# Side-chain replacements in an antibody Fv against a globin domain-containing protein

The target is a globin domain-containing protein from Alphaproteobacteria: MAYSYSAAVEASLERIAELGIDPTSHVYDRLFATHPDMKPHFWRDQDGAIRGEMLAKVFEAILDFIGERRYASHMIRNEIITHEGYDVPRDIFATFFATVGRTLKDLLGDDWTAETDHAWSAMLNDIDAYVRATPRVGAAA

The starting Fv, numbered sequentially along each of its heavy (H:) and light (L:) chains: VH: QVQLVQSGAEVKKPGASVKVSCKAFGYNLTDYALHWVRQAPGQGLEWVGWINSRWGLIRYAQKFQGRVTMTRDTSISTAYMELSRLRSDDTAVYYCARNSDEPGDAAFGYWGQGTMVTVSS VL: DIQMTQSPSSVSASVGDRVTIACQASQSVRSFLNWYQQRPGKAPQLLIYKASTLHSGVPSRFSGSGSGTDFTLTINSLQPEDFATYYCQQTKSRPFTFGGGTKLEIK

Co-folded model of the target and the binder:
């Protein structure tokens, strides 16, 4: 059971892992370069441990999202609710997933084909739909 | 410094299972893929599979599918390869190997010392 | 599966000689080609990755070339410690297959 983009997205993640690449610093470097206003939300993360844990959760969510989708919407929703409690707009979550995709594209170079690019774009559109559909904090009451 | 230290030699009968351990030193086991490679006596190298449990990615070579299980225990920095329903042609030295520090090549820069598994009646 | 064919299967040479080992893939692996040295009773050791890049600590007398399907390992001015078995490996597609090996023996 797979969505149209699942095989190509999974293959790109498998290739990053096979190549021994840790994308964590690259993702956050790109995020902070394009959205400097995000830096204050990580002021407690002196050694990078929180950033690493958050990115691992993002990859877990992506792998579930391209598979059976048993818990990805719940994970995404919980991250939106938690961050809105700290006044982080939900638009930033879509931006975070897009930043991951762009970073992996740069890291994979020639291994990032047109098929990979299309698959990531399609997946990101679906994730954005989940983000927009998630009830706002307090609205669920 | 990165080091991979494997469990000792094993002698098994056909039909049994063997579980080889690979203890990692000098890095976090979950940060890199860990590969398993075997070498029958006097023969070449054969890739068995790899594990990267950070993202839940595990792959086996097709010929081992259904007989091999790769796992890890991060609390003791140890990975395992278990091969079941052993046959005499599974007799080999089994190596664990990690990618080199240079990203983008999937080269195996660090190897365990090997574990001899002998399958005989 | 991508099949890797090494030639020759063995070669005899003298200290100081230049030796060339060939590796051919059944389909393009681009530059995802690695070379390993294995001494008797020891684990393999990485020599070259990405077809032509020397691994850290590997002497400059080793070099690699090629792309696509045809690759070459060259050892210039053989030293006594170079008598070993050499393997190529592709890492373009799983399973990550090795060549059959080339045993380099002292003449």

All structures and binding changes here are computed predictions, not measurements.

Round 1. How would binding shift if the binder took on H:Pro103Trp? Prediction: it would likely weaken. In CDR-H3, H:Pro103 rests against target Ile21, whereas the tryptophan variant cannot be placed reliably on the target. A small, rigid ring may suit this loop better than a bulky indole. The starting design remains the baseline.

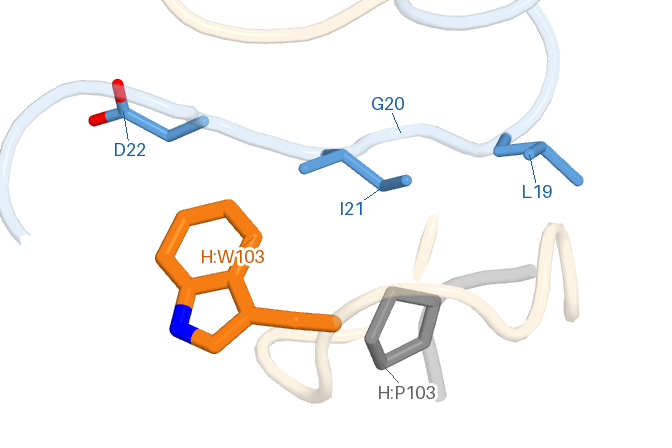
H:Pro103Trp near target Leu19, Gly20, Ile21 and Asp22, with the old side chain gray, the new one orange and target residues blue. Only one of the repeated predictions is pictured each time, with dashes for its possible hydrogen bonds; the description keeps to bonds found in a majority of the models.

Round 2. With H:Leu57His, does the binder become less sticky toward the target? Prediction: yes, far less sticky. The CDR-H2 leucine lies against target Glu14, and with histidine the binding arrangement becomes uncertain. Perhaps a polar ring is a poor substitute for a greasy chain beside the glutamate's carbon atoms. Leucine stays.

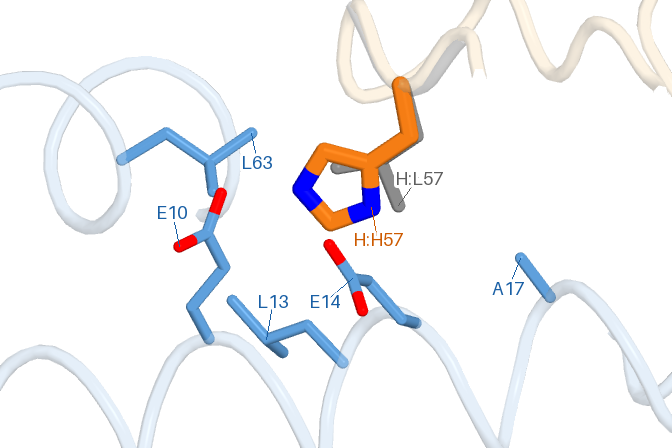
H:Leu57His, laid onto the earlier design's pose, with target Glu10, Leu13, Glu14, Ala17 and Leu63.

Round 3. How does H:Gly104Asn rate as a modification to binding? Prediction: harmful, most likely. This CDR-H3 glycine forms a backbone-to-backbone hydrogen bond with target Leu19, while the asparagine variant yields no dependable complex. Such a close approach may rely on glycine's small size or unusual backbone angles. The baseline is unchanged.

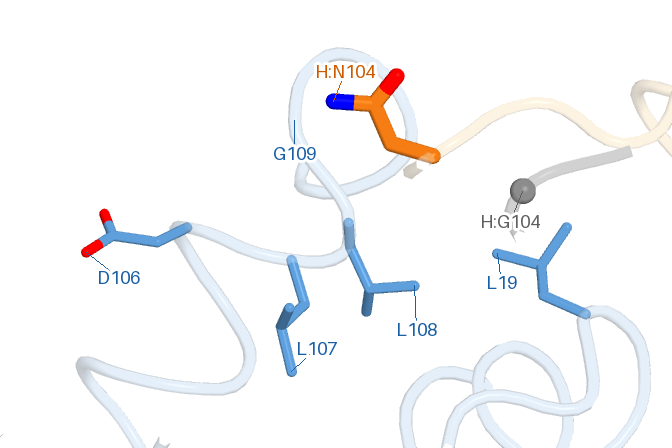
H:Gly104Asn with target Leu19, Asp106, Leu107, Leu108 and Gly109.

Round 4. In which direction does H:Leu57Met shift affinity? Prediction: upward; affinity likely rises. Where leucine touches target Glu14, methionine reaches both Glu14 and Leu13, although nearby H:Trp55 loses contact with target Pro23. The flexible, nonpolar chain plausibly fits this stretch of helix better in the present loop. H:Leu57Met joins the baseline.

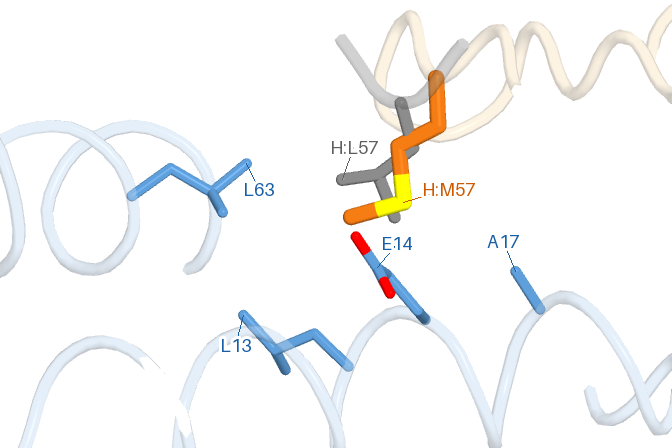
H:Leu57Met with target Leu13, Glu14, Ala17 and Leu63.

Round 5. Does L:Thr91Ser make the binder–target association less stable? Prediction: no, stability is about the same. Either residue at this CDR-L3 position hydrogen-bonds to target Arg15 through its own backbone, so threonine's extra methyl group seems to matter little. The baseline keeps threonine.

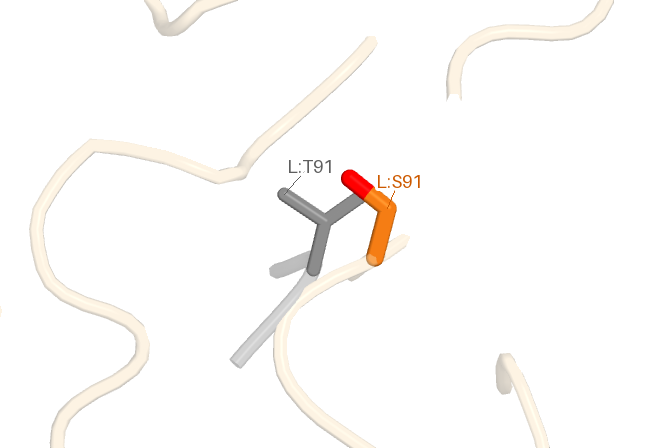
L:Thr91Ser, with no target residue near enough to draw.

Round 6. How would binding shift with L:Thr91Gln? Prediction: it would likely weaken sharply. Threonine's backbone bonds to target Arg15, but with glutamine no trustworthy pose emerges. Since serine is tolerated, the longer side chain may crowd its surroundings and displace that backbone. The replacement is dropped.

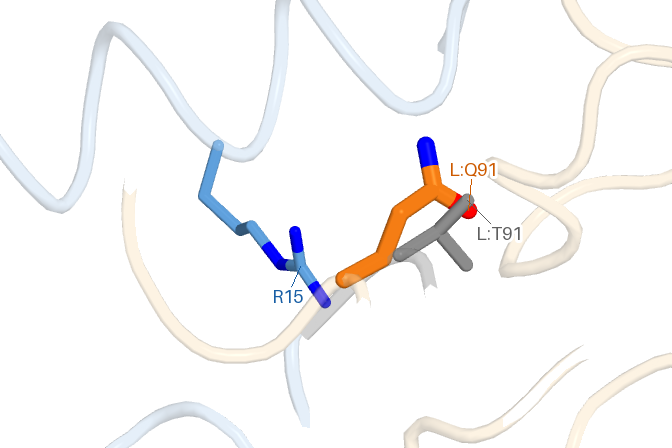
L:Thr91Gln with target Arg15.

Round 7. With L:Phe96Trp, does the binder become less sticky? Prediction: yes, much less sticky. The CDR-L3 phenylalanine presses against target Glu18, and the tryptophan variant has no reliable placement to compare. Both residues are aromatic, which suggests that the larger ring lacks room. Phenylalanine stays.

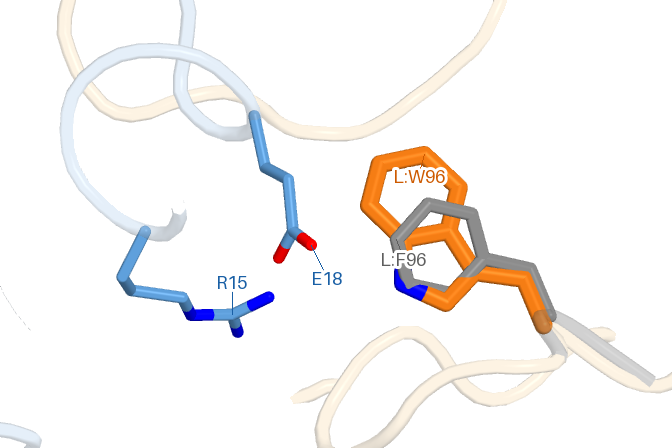
L:Phe96Trp, laid onto the earlier design's pose, with target Arg15 and Glu18.

Round 8. How does L:Lys92Asp rate as a change to binding? Prediction: beneficial, most likely. The CDR-L3 lysine only grazes target Arg15 and Asp111, and aspartate grazes Arg15 alone. Trading a positive charge for a negative one near that arginine probably improves the electrostatics. It may also offset the positive L:Arg30, which now sits close to target Arg15. L:Lys92Asp is carried forward.

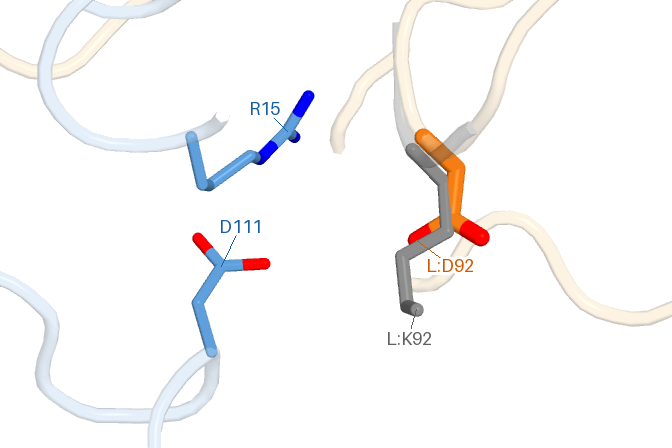
L:Lys92Asp with target Arg15 and Asp111.

Round 9. Which way does H:Asp105Arg move affinity? Prediction: downward; affinity likely drops. The CDR-H3 aspartate brushes target Glu18, Leu19 and Gly20, and arginine brushes only Leu19. Elsewhere, H:Trp50 gains a hydrogen bond to target Glu18, and H:Asn99 gains one to the backbone of target Leu19. However, H:Pro103 leaves target Ile21, and target Leu19 loses both its backbone bond with H:Gly104 and its packing with L:Phe32. Arginine appears to reseat the loop at a net cost, and the baseline stands.

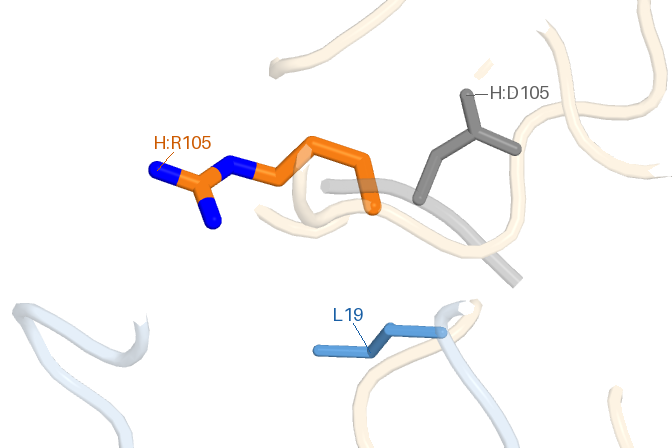
H:Asp105Arg with target Leu19.

Round 10. Does H:Thr30Ser make the association less stable? Prediction: no, it is about as stable as before. Neither residue at this CDR-H1 position keeps a lasting contact with the target, which probably explains the indifference. Threonine is retained.

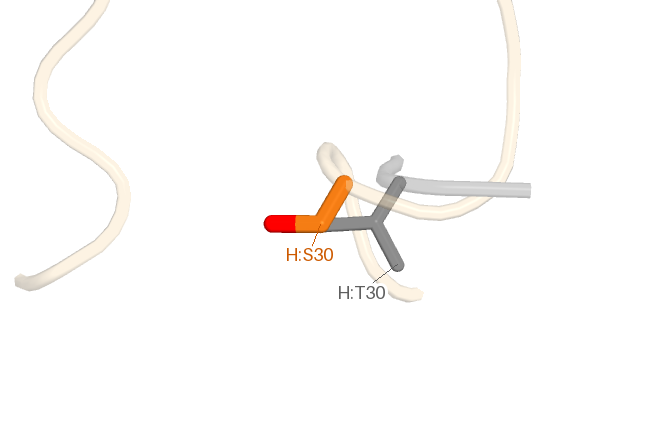
H:Thr30Ser, with no target residue near enough to draw.

Round 11. How would binding shift if the binder took on H:Asn52Phe? Prediction: it would probably strengthen greatly. Both residues at this CDR-H2 position sit against target Ala17. With phenylalanine present, H:Trp55 gives up its own contact with that alanine, and H:Trp50 gains a hydrogen bond to target Glu18. A nonpolar ring likely covers alanine's methyl group better than a polar amide does, and it may also settle the neighboring tryptophans. H:Asn52Phe enters the baseline.

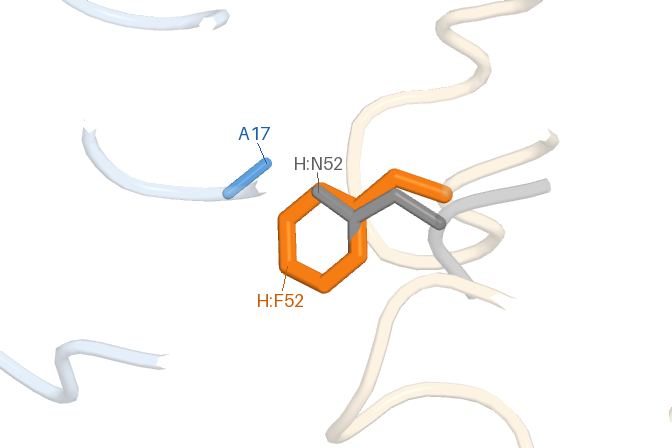
H:Asn52Phe with target Ala17.

Round 12. With H:Met57Leu, does the binder become less sticky? Prediction: no, about equally sticky. Leucine now touches target Leu13 and Glu14, just as methionine does. Methionine's advantage in round 4 thus seems to depend on context: with H:Phe52 nearby, the loop may sit so that either side chain reaches target Leu13. The baseline keeps methionine.

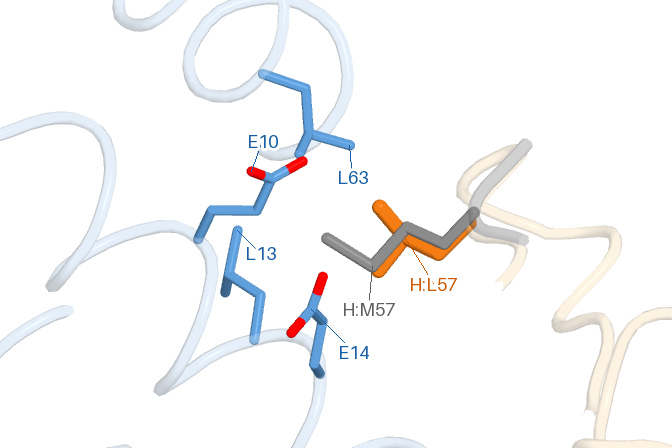
H:Met57Leu with target Glu10, Leu13, Glu14 and Leu63.

Round 13. How does H:Trp55Ala rate as a modification to binding? Prediction: harmful, most likely. The CDR-H2 tryptophan lies across target Leu13, Ile16, Phe59 and Leu63, a hydrophobic patch on the helices. Alanine only skims Leu63, presumably leaving most of that surface uncovered. Tryptophan stays.

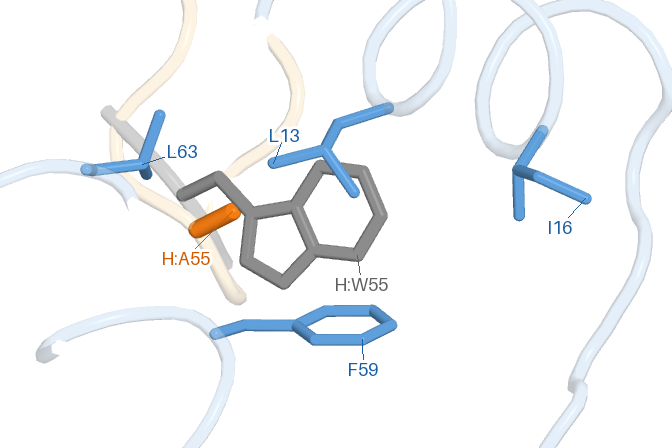
H:Trp55Ala with target Leu13, Ile16, Phe59 and Leu63.

Round 14. In which direction does H:Asp105Ser shift affinity? Prediction: neither; affinity is likely about unchanged. Aspartate's faint contacts with target Glu18, Leu19 and Gly20 shrink to a faint one with Leu19. The negative charge appears dispensable, so the loss in round 9 more likely reflects arginine's bulk or positive charge. The baseline keeps aspartate.

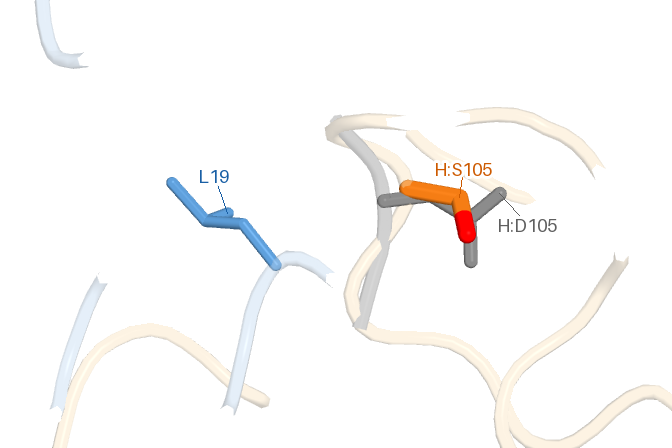
H:Asp105Ser with target Leu19.

The best design overall is H:Asn52Phe + H:Leu57Met + L:Lys92Asp. Its interface is modelled with confidence, and it is predicted to bind far better than the start.

Its sequence: VH: QVQLVQSGAEVKKPGASVKVSCKAFGYNLTDYALHWVRQAPGQGLEWVGWIFSRWGMIRYAQKFQGRVTMTRDTSISTAYMELSRLRSDDTAVYYCARNSDEPGDAAFGYWGQGTMVTVSS VL: DIQMTQSPSSVSASVGDRVTIACQASQSVRSFLNWYQQRPGKAPQLLIYKASTLHSGVPSRFSGSGSGTDFTLTINSLQPEDFATYYCQQTDSRPFTFGGGTKLEIK

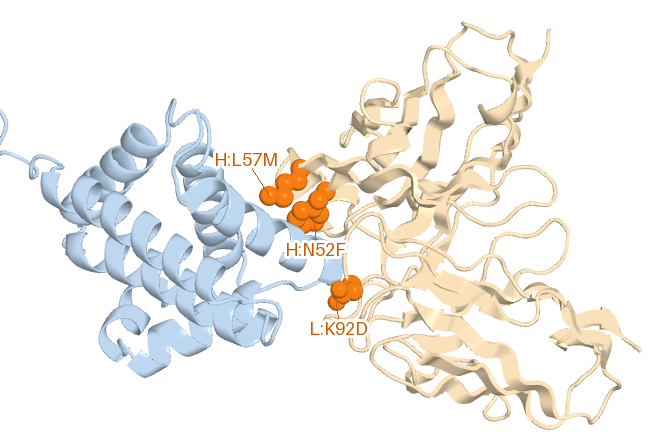
The whole final complex, with the target pale blue, the binder pale orange and the side chains that differ from the start as orange spheres.

Against this target, the predictions favor a hydrophobic CDR-H2: phenylalanine at H:52 over target Ala17, tryptophan at H:55 on the patch around target Leu13 and Phe59, and methionine at H:57, where leucine does about as well in the final setting. They also favor aspartate over lysine at L:92, near target Arg15.

The modelled interface further rests on residues that no round varies. H:Arg59 forms salt bridges with target Glu10 and Glu14, L:Arg94 with target Glu14 and Glu18, and L:Arg30 with target Asp111. H:Trp50 and H:Asn99 hydrogen-bond to target Glu18, and L:Phe32 leans on target Leu19.

Where the fit appears close, the predictions favor restraint in size: proline at H:103, glycine at H:104, threonine or serine at L:91, phenylalanine at L:96, and aspartate or serine at the more peripheral H:105. They disfavor the larger replacements tried at those positions, histidine at H:57, and trimming H:Trp55 to alanine.